Interface mutations in an antibody Fv modelled against a Rieske domain-containing protein

The target was a Rieske domain-containing protein from an Acidobacteriota bacterium.

Target sequence: MAGNYQELQAKMTWFKAATLDQLKERKKALVCIQGLDILIVYDSGTVHALENICSHEDASLFEGCIEGDDILCPLHSWRFNYKTGSCLTGDDFDLPVYKTKIVNNTIWVDVEE

Starting Fv, numbered sequentially along each chain: VH: QVQLVQSGAEVKKPGSSVKVSCKASGGTFSGLGISWVRQAPGQGLEWMGWINPSRGKTNYAQKFQGRVIITADESSNTAYMELNSLKSEDTAVYYCAKPDTVTLFGGRRTSPYGLAIWGQGTMVTVSS VL: DIVLTQTPLSLPVSLGDQASISCRSSQSLDNIFIANTIHWYLQKPGQSPKLLIYKISFRLSGVPDRFSGSGSGTDFTLKISRVEAEDLGVYFCSQSSYSPPSTFGAGTKLELK

Predicted complex (target, then binder):
């Protein structure tokens, strides 16, 4: 009986990332969660999380510019929708996205695959 | 895997300049750029500056501002560090180094940010 | 400018000892908008530095698990659980993010008694 409890224990996949107030002022933040580089973007009351490493040539998207619903890679201006991870510049370059939630003033990110 | 190969050792007189090259093979520096780090004999590591070759952006440590010029030639996949107005205190091994990216299980990618890939070093001796 | 202070500067050990090296930052590194973090390097005589630990606690592939990193805020530590001959050399801590500037600690020489 005791061994089965350990096997049924759910893995923690939700992690605290930032506060909503911090993100409203800065528009984006970069966090390391479980070794993952996660770009967090604030957009009009919503928060989105995606892989920070540009799939084209490994630039940091945190160093890029936000234009509308897109984050532009600072290297060659490759364009990614930060809500969906879709690459608008090339095929097969989409980025992983992560689920988010806001509890009180805290932003949480789910790193479960 | 990316390898960084640097130009050979140099002996220089005070007041002259040195230009060290760093050639990448098996990849490029364009994603996260490339740094130059020096080490005087028996001393620690000293970050000098950095370039992102595709954007032509540079950043120099304040100590070297005005004396160091870091450039890159994307067609030859080579970065250069030029140090001017050499003094005996500039005697050191000069390294180029860059971050790498790693792919985790599940295809997720991360960068250590740390300098994972180093050149072999170039000894520069400044003496009369 | 972030200054890193390493202690001790020299650490004499016997093979099999546990070793502990401290790196103290002049500023807290808990700022998600700057994304600065701590890395650890080993430099053996006549060799280029080798990255061992990145983002405080993550071992680069091929680094033995006897190496561990920890810390937060301003205080960071590298530990070696059982020193082997191949571990001797100079250890540097460094801070960086995706973009410059970067700094190094002065180094800690791990050497036999």
């Amino acid at each position: 009986m005791a061994g089965n409890y350990q096997e049924l224990q759910a893995k923690m996949t939700w992690f605290k990332a930032a506060t909503l107030d911090q993100l409203k002022e800065r528009k984006k933040a970069l966090v390391c969660i479980q070794g993952l580089d996660i770009l967090i973007v604030y957009d009009s009351g919503t928060v989105h999380a995606l892989e920070n490493i540009c799939s084209h040539e490994d630039a940091s998207l945190f160093e890029g510019c936000i234009e509308g619903d897109d984050i532009l890679c600072p290297l060659h201006s490759w364009r990614f929708n930060y809500k969906t991870g879709s690459c608008l510049t090339g095929d097969d370059f989409d980025l992983p996205v992560y689920k988010t939630k806001i509890v009180n003033n805290t932003i949480w990110v789910d790193v479960e695959e | 895997q990316v390898q960084l190969v640097q130009s050979g050792a140099e002996v220089k007189k005070p007041g002259s300049s040195v230009k060290v090259s760093c050639k990448a093979s098996g990849g490029t520096f364009s994603g996260l750029g490339i740094s130059w780090v020096r080490q005087a004999p028996g001393q620690g590591l000293e970050w000098m500056g950095w370039i992102n070759p595709s954007r032509g952006k540079t950043n120099y440590a304040q100590k070297f501002q005005g004396r160091v010029i870091i450039t890159a030639d994307e067609s030859s996949n080579t970065a250069y560090m030029e140090l001017n107005s050499l003094k005996s205190e500039d005697t050191a091994v000069y390294y180029c180094a860059k971050p790498d990216t790693v792919t985790l299980f599940g295809g997720r990618r991360t960068s250590p940010y740390g300098l994972a890939i180093w050149g072999q070093g170039t000894m520069v001796t400044v003496s009369s | 400018d972030i200054v890193l202070t390493q202690t001790p500067l020299s650490l004499p050990v016997s093979l099999g000892d546990q070793a502990s090296i401290s790196c103290r930052s002049s500023q807290s590194l808990d700022n998600i908008f700057i994304a600065n973090t701590i890395h650890w390097y080993l430099q053996k005589p006549g060799q280029s530095p080798k990255l061992l630990i990145y983002k405080i606690s993550f071992r680069l592939s091929g680094v033995p698990d006897r190496f561990s990193g920890s810390g937060s805020g301003t205080d960071f530590t590298l530990k070696i659980s059982r020193v082997e001959a191949e571990d001797l050399g100079v250890y540097f801590c460094s801070q960086s993010s995706y973009s410059p500037p970067s700094t190094f600690g002065a180094g800690t020489k791990l050497e036999l008694k």

All structures were predicted, and each mutation's effect was judged by comparing modelled interfaces, with nothing measured experimentally.

The first design, VL I32→Y in CDR-L1, left computed binding essentially unchanged. The isoleucine had rested against target A18, A29 and V31, whereas the larger tyrosine only grazed K16, A17 and V31. New contacts from VH R55 and VL Y98 to target E63 may have offset the looser fit. The starting sequence remained the current lead.

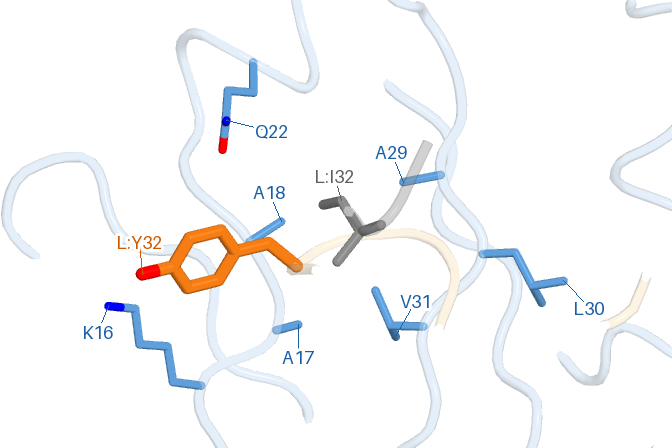
VL I32→Y beside target A18, A29 and V31, with the old side chain in gray, the new one in orange and target residues in blue. Only one of the repeated predictions is pictured each time, with dashes for its possible hydrogen bonds; the text goes by what most predictions agree on, which may be fewer bonds.

With VL A35→P, also in CDR-L1, the modelled interface improved. Alanine had packed only against target L30, but proline extended that contact to V31 and C32, and the neighboring VL I34 reached target F62. The rigid, nonpolar ring probably suited this hydrophobic strand and may have steadied the loop. This design became the current lead.

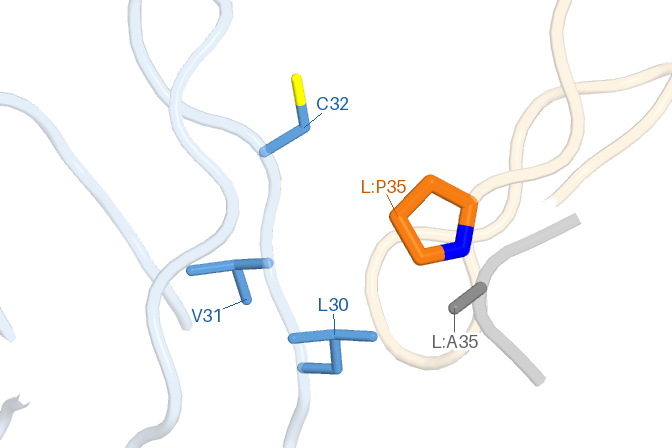
VL A35→P with target L30, V31 and C32.

VH T28→N in CDR-H1 made no appreciable difference in silico and was not kept. Both small polar side chains merely brushed target E57, suggesting a peripheral position.

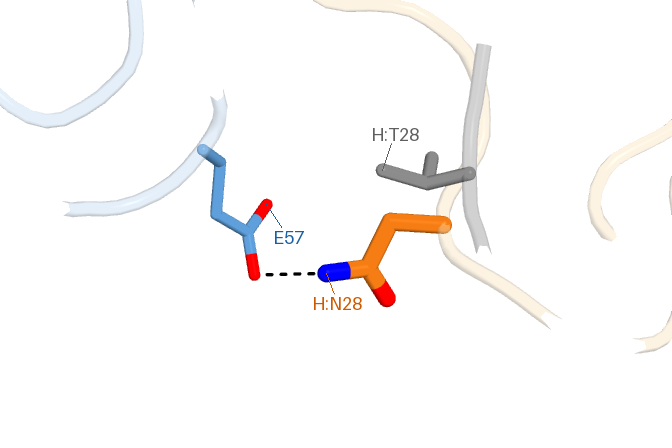
VH T28→N with target E57.

Computed binding went up with VH S111→N in CDR-H3. Asparagine, like serine, made only glancing contact with target D37 and I53, so its own contacts did not explain the gain. Elsewhere, VH F105 settled against target E113 while CDR-L1 lost some packing. The mutation was carried forward.

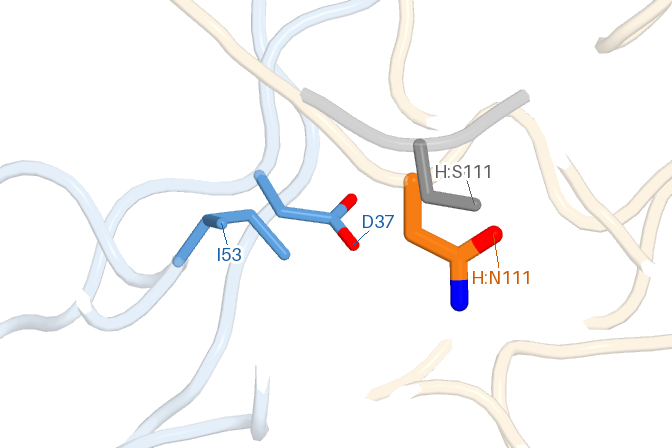
VH S111→N with target D37 and I53.

VL K55→N in CDR-L2 was predicted to weaken binding greatly and was discarded. The lysine had lain against target C32 and G35, hydrogen-bonded to the G35 backbone and formed a salt bridge with D37. The shorter, neutral asparagine kept only faint contact with C32 and G35, implying that both reach and positive charge mattered here.

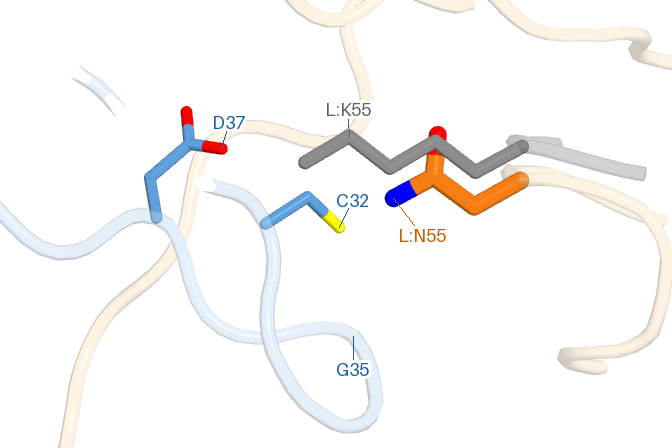
VL K55→N with target C32, G35 and D37.

VL I34→L in CDR-L1 performed about as well in silico as the current lead, which was retained. Isoleucine had contacted target L30 and F62, and its isomer kept only F62. The L30 contact from this position therefore seemed dispensable.

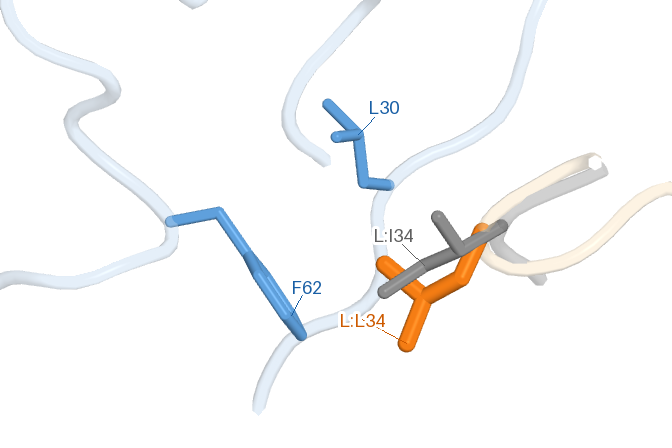
VL I34→L with target L30 and F62.

The modelled interface deteriorated sharply with VH G31→P in CDR-H1. Glycine had sat loosely beside target E57 to S60, and proline packed directly against E57, D58 and A59. In CDR-H3, however, VH R109 lost its backbone hydrogen bond to target E51, and VH T110 lost its hold on L36 and the D37 backbone. The added bulk or stiffness may have shifted the antibody at the expense of better contacts, and glycine was kept.

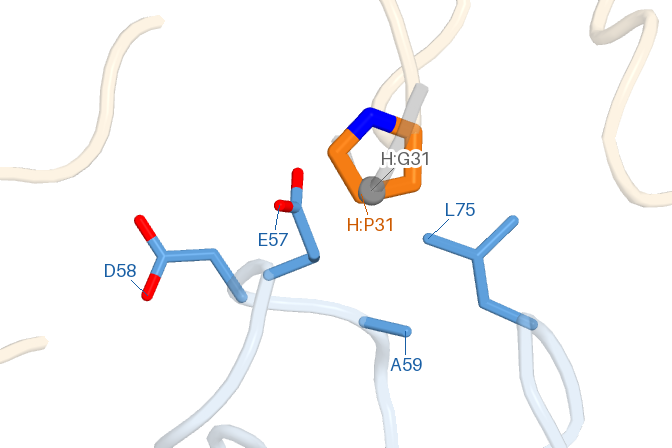
VH G31→P with target E57, D58 and A59.

A design combining VH N52→S in CDR-H2 with VH N111→S and Y113→H in CDR-H3 underperformed in silico and was set aside. VH position 52 had no stable target contact with either residue, and position 111 stayed marginal. Histidine preserved the tyrosine's packing and hydrogen bond with target D37, while VH T101 gained packing on D58 and VH T110 a hydrogen bond to D37. These contacts did not account for the decline, which could not be assigned to one mutation.

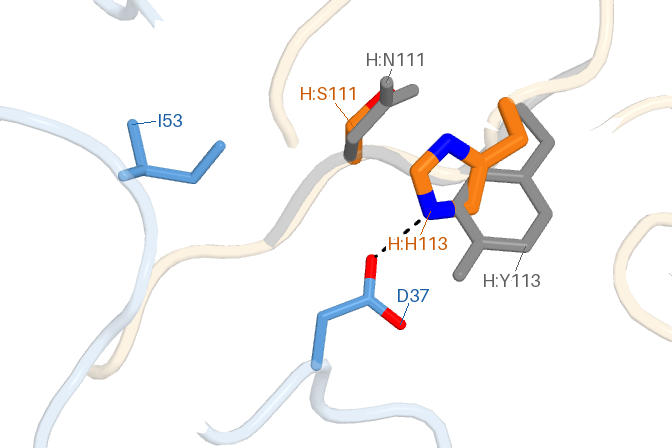
VH Y113→H and N111→S with target D37 and I53.

When VH R55→I in CDR-H2, VH Y113→R and VL I34→V were made together, computed binding went down steeply. Isoleucine gave up the arginine's salt bridge with target E63 and packed on P74 and L75 instead. VH R113 replaced the tyrosine's packing and hydrogen bond with a salt bridge to target D37, and the smaller VL V34 lost touch with L30 and F62. VH R108 and R109 also lost hydrogen bonds to the target. Any of the mutations could have been responsible, and none was kept.

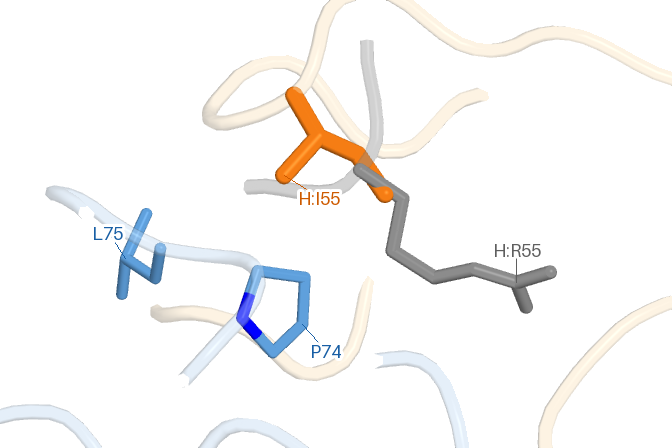
VH R55→I with target P74 and L75, the old binder laid onto the new pose.

Computed binding held roughly steady with VL F58→L in CDR-L2. The phenylalanine had covered target Q34 and G35, whereas leucine scarcely reached G35, so this aromatic contact appeared to contribute little. The current lead was unchanged.

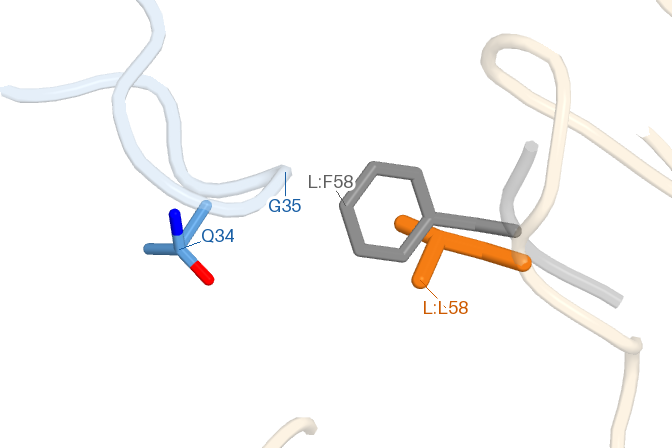
VL F58→L with target Q34 and G35.

VH R109→Q in CDR-H3 underperformed badly in silico and was rejected. The arginine had formed a salt bridge with target D58 and, through its backbone, a hydrogen bond with E51. Glutamine retained neither, and the losses spread to the contacts of VH T101 with target D58, VH F105 with E113 and VH T110 with L36. The long cationic side chain probably anchored the whole loop against this acidic surface.

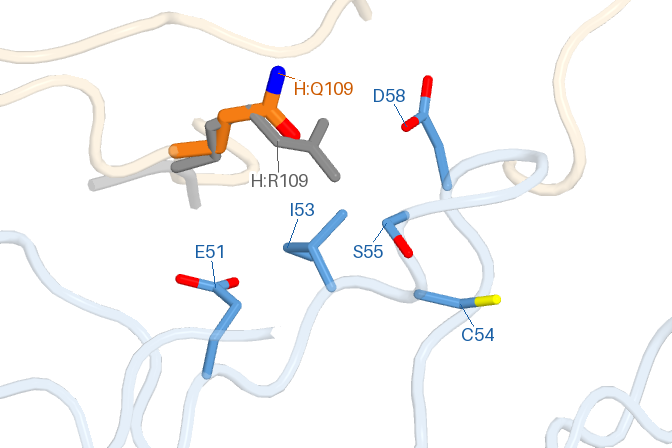
VH R109→Q with target E51, I53 and D58.

Together, VH N111→S, P112→S and Y113→H in CDR-H3 were predicted to strengthen binding, and this design became the current lead. VH position 111 remained marginal, position 112 had no lasting target contact before or after, and histidine took over the tyrosine's interactions with target D37. VH T101 gained packing on target D58 and VH T110 a hydrogen bond to D37. The same gains had appeared in the weaker design containing VH N52→S in place of P112→S, so they could not explain the outcome alone. Removing the proline may have relaxed the loop, but that mutation was never tested by itself.

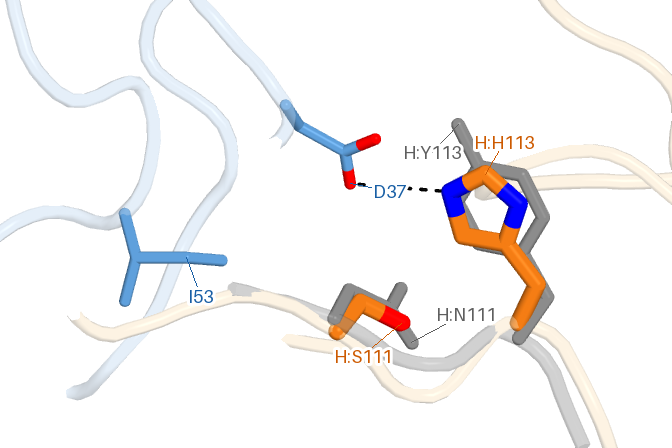
VH Y113→H and N111→S with target D37 and I53.

With VH R55→K, VH R108→T in CDR-H3 and VL Y98→I in CDR-L3, the modelled interface deteriorated severely. Despite its charge, lysine did not reproduce the salt bridge with target E63. The short threonine lost the arginine's packing on target L36 and Y98 and its hydrogen bonds to target Y98 and the E112 backbone. VL I98 still touched target L30 and S60 but, lacking a ring and hydroxyl, lost F62 and the hydrogen bond to E63. Each loss was a plausible contributor, and all three mutations were dropped.

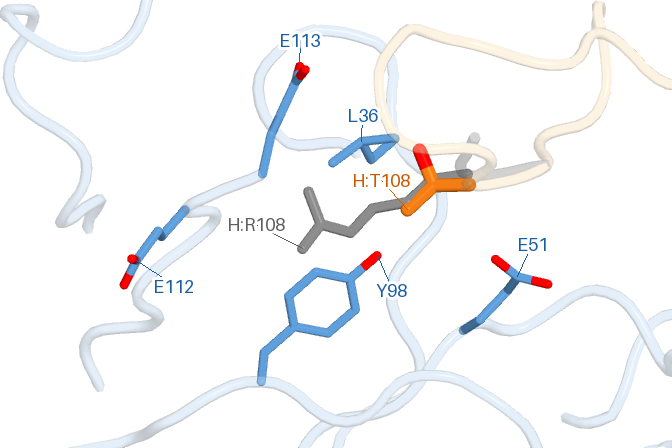
VH R108→T with target L36, E51, Y98, E112 and E113.

VL L60→A in CDR-L2 had no evident effect on computed binding and was not adopted. Neither side chain made sustained contact with the target, so trimming it removed nothing from the interface.

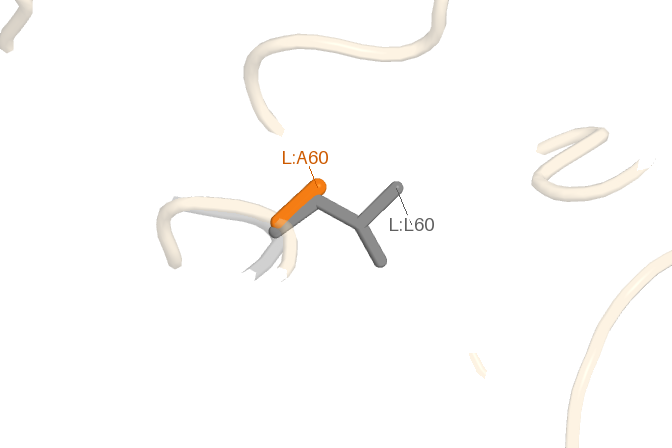
VL L60→A, with no target residue close enough to be drawn.

The modelled interface was about equally good after VH S54→G in CDR-H2. Serine had packed against target L75, which glycine hardly touched, and VH R108 lost its hydrogen bond to target Y98. Neither interaction seemed essential, although the current lead kept its serine.

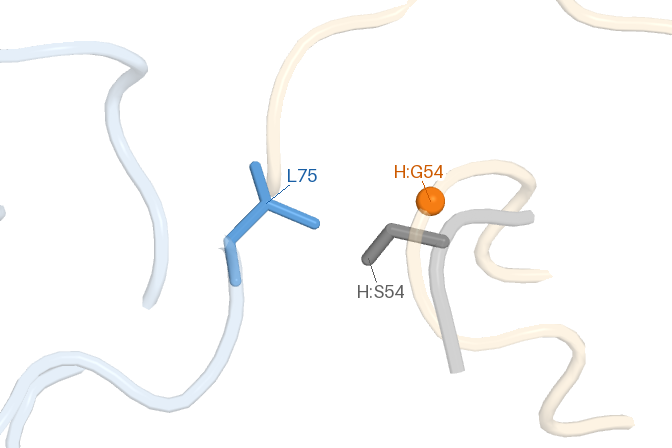
VH S54→G with target L75.

VH I34→V in CDR-H1 was neutral in silico and was not carried forward. Neither hydrophobic residue engaged the target, consistent with the lost methyl group mattering little.

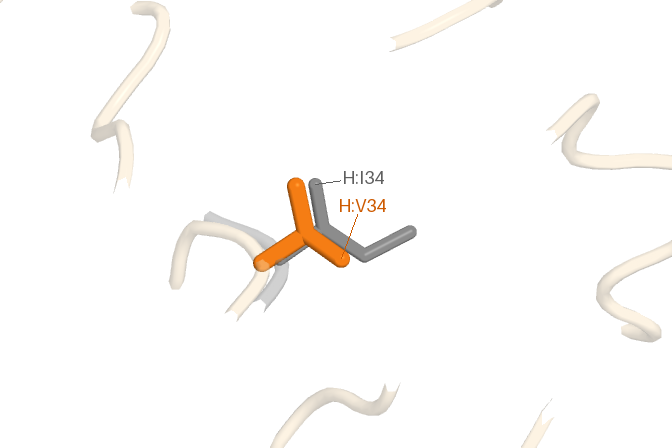
VH I34→V, with no target residue near enough to be shown.

Combining VH N52→S and S54→G with VH D100→E in CDR-H3 left computed binding about level with the current lead, which stood. VH positions 52 and 100 made no steady target contact before or after, and glycine again loosened the contact with target L75. VH S30 replaced VH T101 in packing on target D58, and VL I34 gained contact with F62, so small changes may have balanced out.

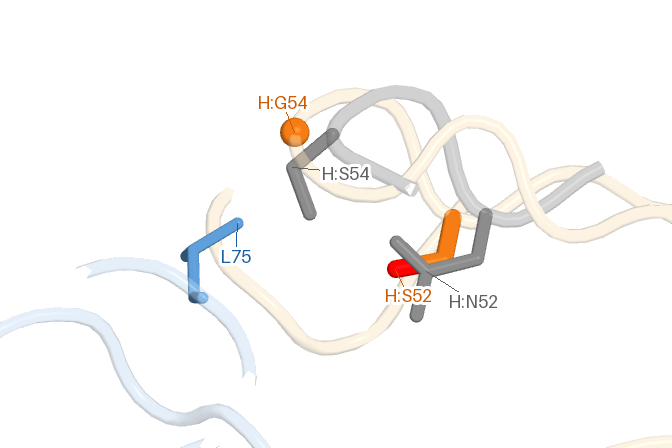
VH S54→G and N52→S with target L75.

The best design overall carried VL A35→P, VH P112→S and VH Y113→H, with VH position 111 back at its original serine. It far outperformed the starting Fv in silico, and its interface was predicted with confidence.

Final Fv: VH: QVQLVQSGAEVKKPGSSVKVSCKASGGTFSGLGISWVRQAPGQGLEWMGWINPSRGKTNYAQKFQGRVIITADESSNTAYMELNSLKSEDTAVYYCAKPDTVTLFGGRRTSSHGLAIWGQGTMVTVSS VL: DIVLTQTPLSLPVSLGDQASISCRSSQSLDNIFIPNTIHWYLQKPGQSPKLLIYKISFRLSGVPDRFSGSGSGTDFTLKISRVEAEDLGVYFCSQSSYSPPSTFGAGTKLELK

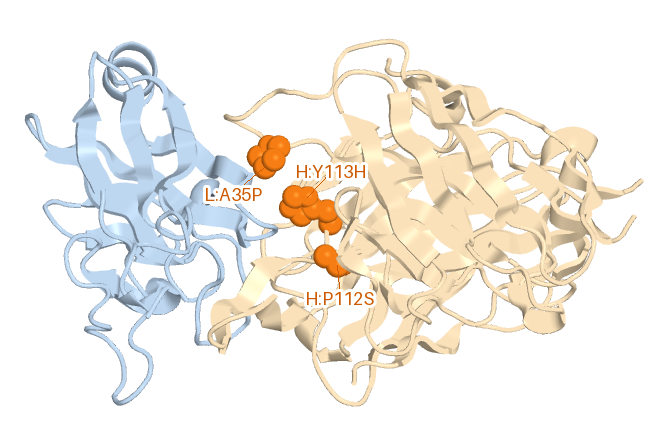
The final complex, with the target in pale blue, the binder in pale orange and side chains that differ from the start as orange spheres.

The predictions favored a binder that met the target's acidic residues with long, positively charged side chains. The clearest cases were VL K55 against target D37 and VH R109 against D58, where shorter neutral replacements were very costly. Target D37 also accepted hydrogen bonds from VH T110 and from histidine or tyrosine at VH 113. Arginine at VH 55 and tyrosine at VL 98 appeared to suit target E63, as did arginine at VH 108 near target L36, Y98 and E112, although these positions were only changed in combination.

Around these polar anchors, the models favored close nonpolar packing, particularly proline at VL 35 against target L30 and C32. VL F33 on target A18 and A29, and VH L104 and F105 on L36, supplied further packing but were never varied. VH 28, 34 and 54 and VL 32, 34, 58 and 60 tolerated the substitutions tried without benefit. The predictions argued against neutralizing the salt-bridging side chains, placing proline at VH 31, or accepting new peripheral contacts that loosened the hold of CDR-H3 on the target.